# Designing a minibinder for a bacterial PIN domain protein

The target is a predicted nucleic acid-binding protein from bacteria that contains a PIN domain.

Target sequence: MTASCFLDTNILIYSVDEKDKVKQRTARDLIATLVQNDDAIISTQTLQEFYNAATKKLIASKKDAGTFVKQFSDIIPVHSNTVNDVLAAIDISEASQLSFWDSLILASAKACGCTTIYSEDLNDG

Starting binder: NRPSIPEYHAQAERFLEEFEELLEEYERTGDPRVKRQIESIQRKLRAAAFVEPGALTEEQLRRLERLAERFAR

Structure prediction before any mutation:
């Protein structure tokens, strides 16, 4: 595994959210660029969060959101979260001000050897 | 800058030719390095189709799926 860039859920959401065409275009171009360079990775948590956010925010129907999850899994390598990731996330959360869920992102990125996390939000990168 | 549709088609053709060559090598050797190269090419082709509608022609999509099925065996 040589991917260096972990993509946060927000990037995936923007890539399919037609309400903000500028962010959509930017997210899609970023995904394409990182995939072209073999630099992109996400996790099973990323896909779970995407499905939940896309359906709750009515960005996609349940059917369409499921289709997008399948497409992302075919496009971007997916790290399957492990018990070790969960335990590392608990340790990170206890040692910092981060939520458990943000700590799991960091634990997953570390497990994959990533040096960068891409997010529209402020990230720990 | 984003490629034009004809540029996407040319790129897809090159990737599909490479996929077929690597698949023949993988079927002969089982080399995990070749397997990873094939996986990368598949992701690149599928990413293009996701980002830009029509990035692959219908014929190129059918060829991708035939090669992918063969790879999965």
């Amino acid at each position: 595994m040589t991917a260096s860039c972990f993509l946060d859920t927000n990037i995936l959401i923007y890539s399919v959210d037609e309400k903000d065409k500028v962010k959509q275009r930017t997210a899609r171009d970023l995904i394409a660029t990182l995939v072209q360079n073999d630099d992109a990775i996400i996790s099973t948590q990323t896909l779970q969060e995407f499905y939940n956010a896309a359906t709750k925010k009515l960005i996609a129907s349940k059917k369409d959101a499921g289709t997008f999850v399948k497409q992302f899994s075919d496009i971007i390598p997916v790290h399957s979260n492990t018990v070790n990731d969960v335990l590392a996330a608990i340790d990170i959360s206890e040692a910092s001000q981060l939520s458990f869920w943000d700590s799991l992102i960091l634990a997953s990125a570390k497990a994959c050897g990533c040096t960068t996390i891409y997010s529209e939000d402020l990230n720990d990168g | 800058n984003r490629p034009s549709i004809p540029e996407y088609h040319a790129q897809a053709e090159r990737f599909l030719e490479e996929f077929e060559e690597l698949l023949e090598e993988y079927e002969r050797t089982g080399d995990p390095r070749v397997k990873r190269q094939i996986e990368s090419i598949q992701r690149k082709l599928r990413a293009a189709a996701f980002v830009e509608p029509g990035a692959l022609t219908e014929e190129q999509l059918r060829r991708l799926e035939r090669l992918a099925e063969r790879f999965a065996r």

All structures and effects of sequence changes described here are computed, not measured.

## Y8M, E39Q, R46H, L64F

Introduced into the starting binder, our initial reference, these replacements are predicted to be neutral for binding and are not kept. On binder helix 2, H46 rests against target D74, as arginine does, and also reaches target I75. The other three positions make no lasting contact before or after.

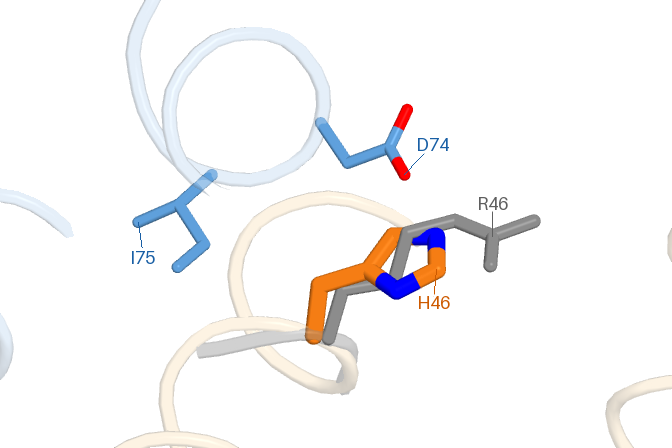
R46H beside target D74 and I75, with the old side chain gray, the new one orange and target residues blue. Here and below, any dashes link polar atoms that lie close in one sampled model; only those that persist from model to model count as bonds in the text.

## R43K, K44E, R46F, A49I

The expected effect on affinity is severely detrimental. In the reference, helix 2 lays R43 against target I75 and P77, while binder K44 forms a salt bridge with target D38. K44E could turn that attraction into repulsion, though this mutant cannot be placed reliably on the target.

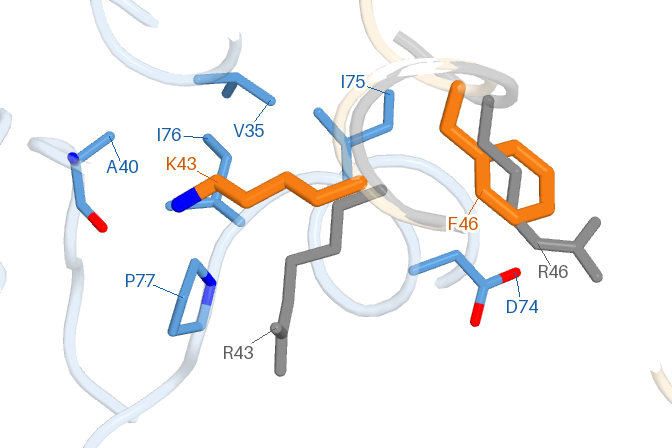
R43K and R46F overlaid on the reference pose, near target D74, I75 and P77.

## R2I, Q11L, R46V, F50M

In this binder, these replacements sharply reduce predicted binding and leave the pose uncertain. The reference's loop residue R2 pairs with target D29, and its F50, on helix 2, nestles among target V16, F68, F72 and I75. Losing either the charge or the aromatic ring could be costly.

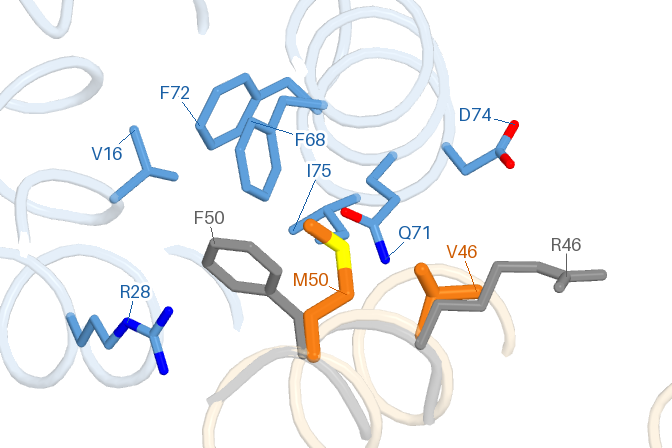
F50M and R46V overlaid on the reference pose, near target F72, D74 and I75.

## R2Q, S40R, K44N, A47V

Relative to the reference, this set makes the modelled interaction much weaker. The salt bridges to target D29 and D38 disappear, along with binder S40's hydrogen bond to D38. The bulkier binder V47 meets target A32, Q36 and I75 instead of V35. Binder R43 leaves target I75 and P77 for V35 and D38, apparently without making up the losses.

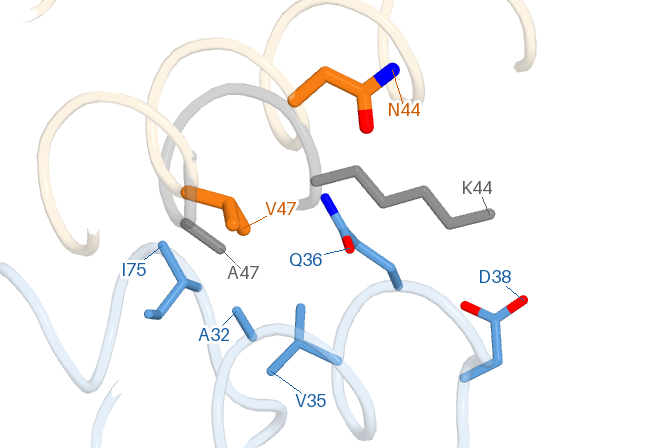
A47V and K44N beside target A32, V35, Q36, D38 and I75.

## F15R, R43M, R46Y, F50E

Introduced together, these replacements are a major setback for predicted binding, and no dependable complex emerges. F50E is a plausible cause, since it would put a carboxylate into the hydrophobic patch around target F72. Binder R43 is lost too, so the blame may be shared.

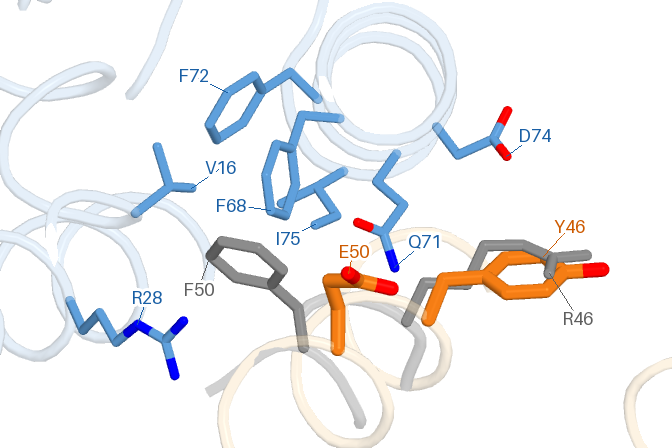
F50E and R46Y superimposed on the reference pose, near target F68, F72 and D74.

## R2E, Q11E, R46F, F50E

The computed effect on affinity is strongly detrimental, with no trustworthy pose. Besides placing a charge at binder position 50, this mutant offers target D29 an acid in place of its arginine partner, which probably adds repulsion.

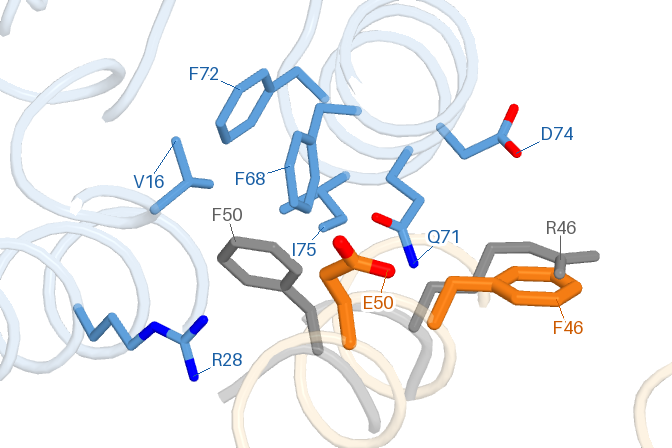
F50E and R46F superimposed on the reference pose, near target F72, D74 and I75.

## S4T, Q42M, R46N, E58P

In this binder, these replacements are not expected to alter binding, and the reference stays. Binder N46 keeps the contact with target D74 and adds a hydrogen bond to its backbone, while binder M42 grazes the same residue. Positions 4 and 58 stay off the interface. Position 46 seems not to need a positive charge.

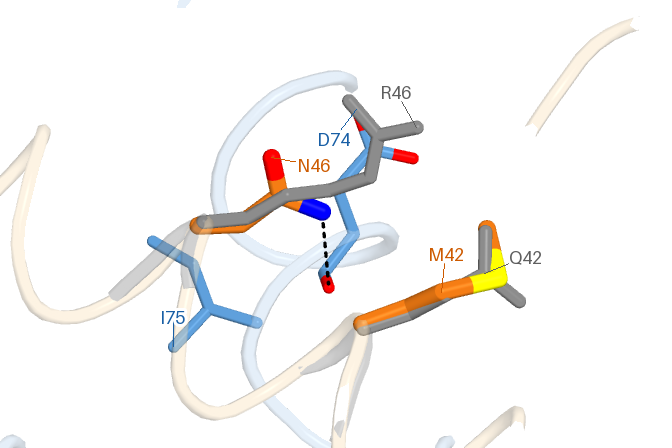
R46N and Q42M beside target D74 and I75.

## R2E, F15Y, S40N, R43M

Relative to the reference, this combination makes the predicted interaction far weaker. It changes the binder residues that meet target D29 (R2), D38 (S40), and I75 and P77 (R43). Any of these could matter, and the mutant's placement is too uncertain to separate them.

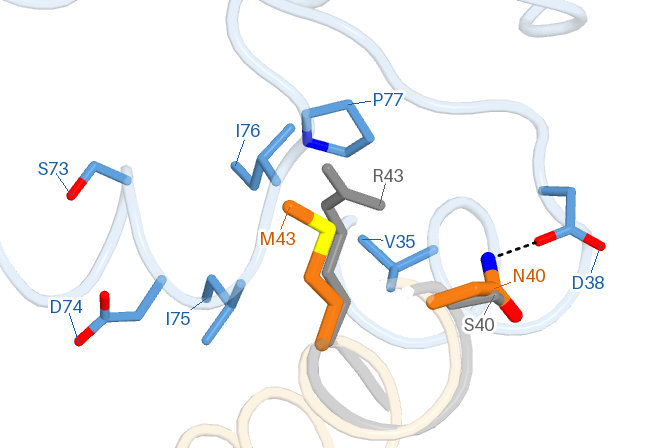
R43M and S40N with target D38, I75 and P77.

## R43L, R46K, A47Y, V51W

Introduced into helix 2, these replacements are a large setback for modelled binding. In the reference, binder A47 sits against target V35, and binder V51 against target R28 and A32. Two big aromatics may not fit against that target helix, although there is no reliable pose to confirm it.

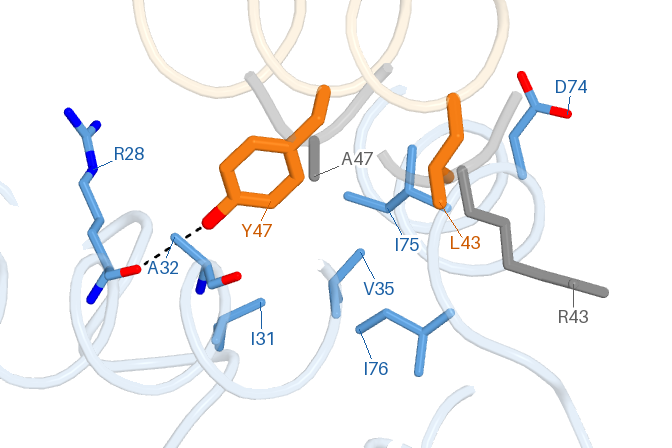
R43L and A47Y with target I31, A32, V35 and I75.

## E13Q, F15H, A48L, V51A

The predicted effect on affinity is beneficial, and this mutant becomes the reference. On binder helix 1, H15 hydrogen bonds to target Q36, which phenylalanine only brushes. Binder L48 adds packing against Q36, while position 13 stays out of contact.

The smaller binder A51 only skims target R28, D29 and A32. Meanwhile binder A47 gains target A32, and binder F50 loses target V16. Trimming position 51 may let the helices settle together, but no replacement is tested alone.

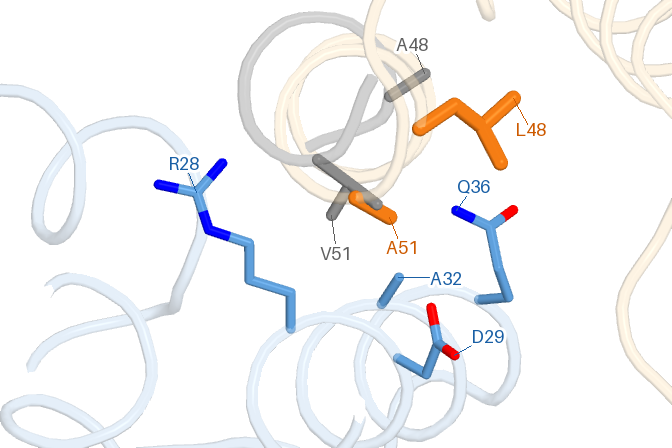
V51A and A48L beside target R28, D29, A32 and Q36.

## Q13E, H15K, E24R, L48A

In this binder, these replacements leave predicted binding about the same and are not adopted. Binder K15 and A48 barely reach target Q36, giving up the hydrogen bond and the packing, and positions 13 and 24 make no steady contact. Those two Q36 contacts look dispensable, which points indirectly to A51 for the earlier gain.

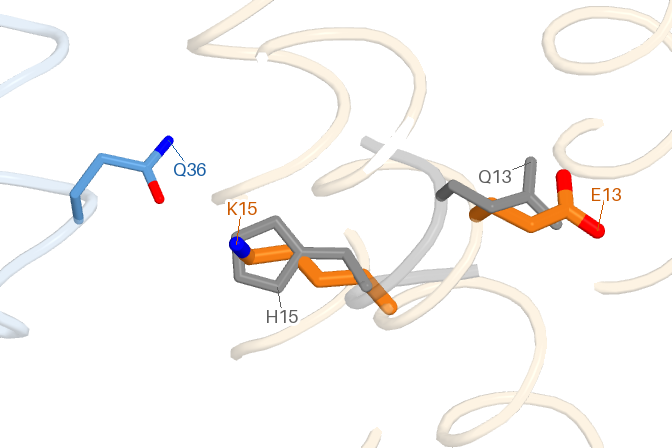
H15K and Q13E with target Q36.

## R2K, H15F, A47L, A51M

Relative to the reference, these replacements make the computed interaction much weaker. Binder L47 adds contacts with target Q36 and I75, and binder M51 presses against target R28 and A32. Yet binder positions 15, 44 and 48 lose contacts with Q36, and K2 lacks the salt bridge to target D29. Extra bulk may gain local contacts while disturbing the wider fit.

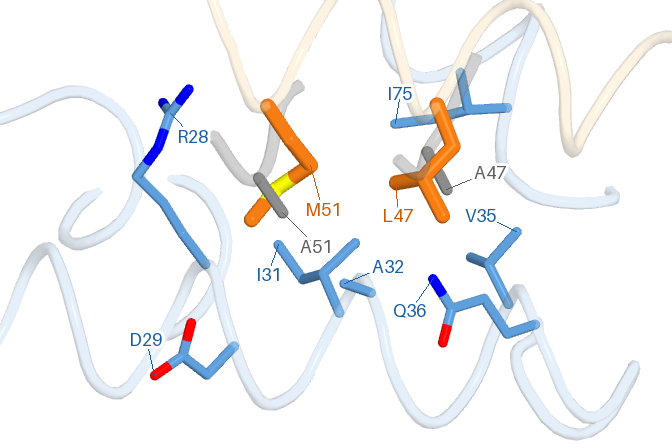
A47L and A51M beside target R28, A32, V35, Q36 and I75.

## E21R, Q37E, Q42K, L48A

Introduced into the reference, this set is a neutral change for predicted binding and is not carried forward. The three charge changes lie outside the interface. Binder A48 gives up most contact with target Q36 while binder A51 settles against target R28, again suggesting that the leucine is optional.

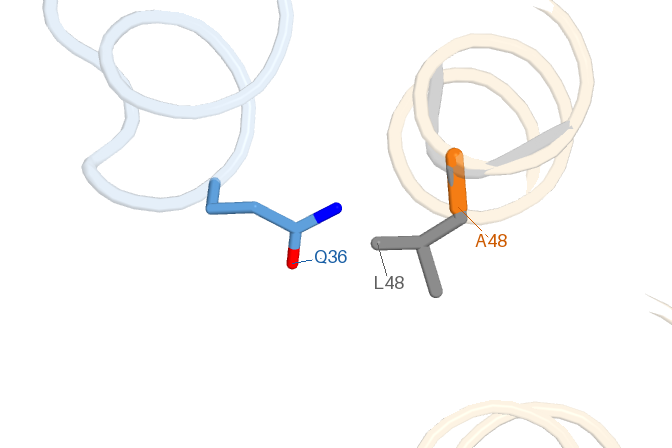
L48A beside target Q36.

## H9Q, E18R, R46H, G54K

The expected effect on affinity is beneficial, and all four replacements enter the reference. Binder H46 lies against target D74 just as arginine does. Positions 9 and 18 on helix 1 and loop position 54 have no stable target contact, and binder E52 loses a salt bridge to target R25. The contacts do not explain this gain.

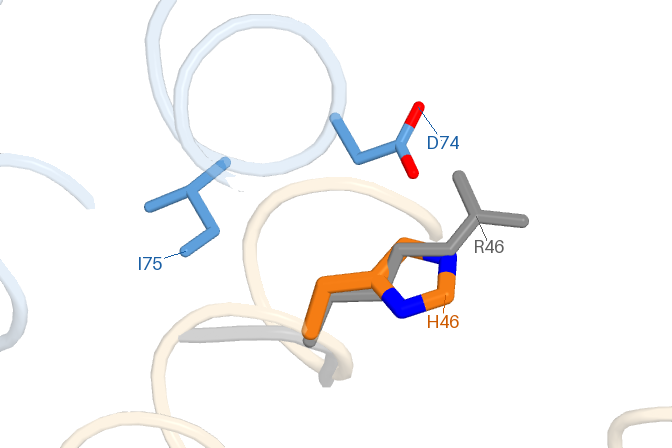
R46H beside target D74 and I75.

## R2F, Q11M, A47E, F50S

In this binder, these replacements greatly reduce modelled binding, leaving no convincing pose. They remove the side chains that pair with target D29, hydrogen bond to target Q36 and cover target F72 and I75. Binder E47 would also bring a charge against nonpolar target A32 and V35, probably a poor match.

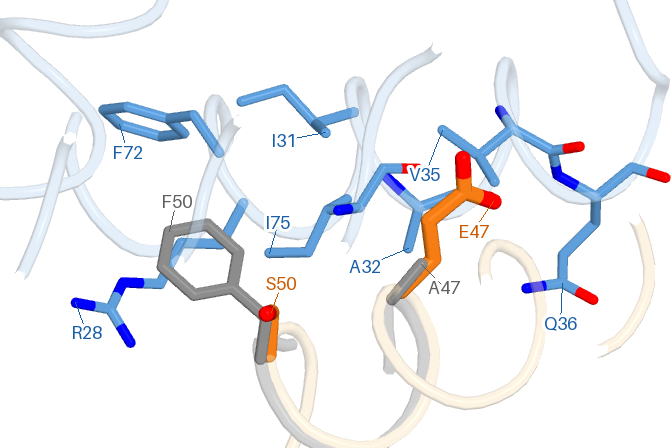
F50S and A47E overlaid on the reference pose, near target A32, V35, F72 and I75.

## E17D, Q42M, L48A, A51V

Relative to the reference, this set makes the predicted interaction far weaker. Binder V51 leans on target R28, while binder R2, A47 and A48 lose packing against target D29, A32 and Q36, respectively. Positions 17 and 42 make no steady contact. Since Q42M and L48A both appear in neutral mutants, A51V is the likeliest cause, perhaps by propping the helices apart.

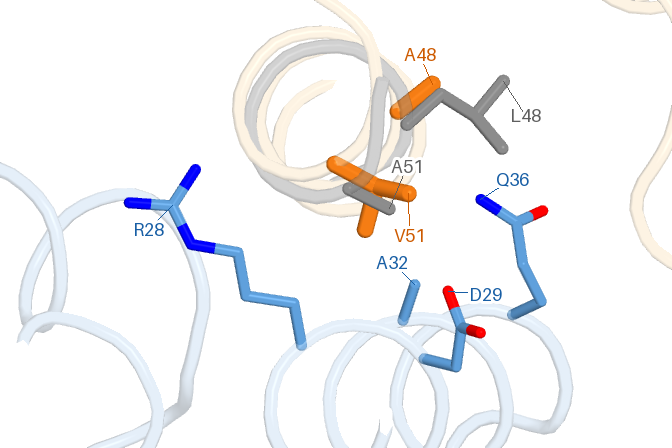
A51V and L48A beside target R28, D29, A32 and Q36.

## What this target wants from a binder

The best design carries H9Q, E13Q, F15H, E18R, R46H, A48L, V51A and G54K. It is predicted to bind far better than the start, with a confidently modelled interface.

Final binder: NRPSIPEYQAQAQRHLERFEELLEEYERTGDPRVKRQIESIQRKLHALAFAEPKALTEEQLRRLERLAERFAR

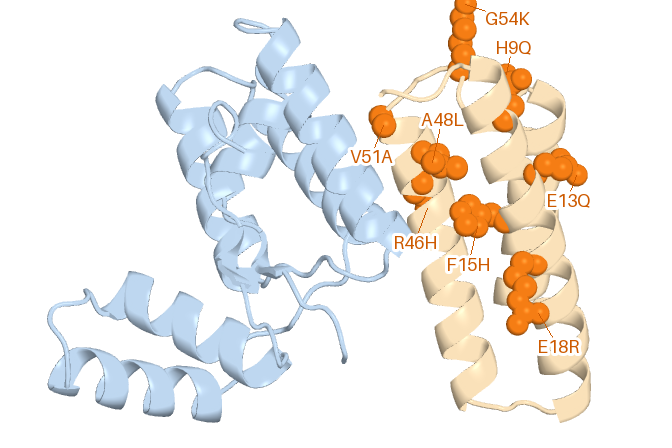
The final complex, with the target pale blue, the binder pale orange and side chains that differ from the start as orange spheres.

The predictions favor an interface carried by binder helix 2, with aromatic F50 against target F72 and I75, and small alanines at 47 and 51 facing the target helix around A32. Around this core, they favor keeping binder R2 for target D29, binder S40 and K44 for target D38, and binder R43 against target I75 and P77.

Binder Q11, H15 and L48 surround target Q36, though positions 15 and 48 tolerate change. Position 46 accepts arginine, histidine or asparagine beside target D74.

Because replacements come in groups, each preference is an inference. On that basis, the predictions argue against bulk at binder positions 47 and 51, acids at 2, 44, 47 and 50, and removing the ring at 50.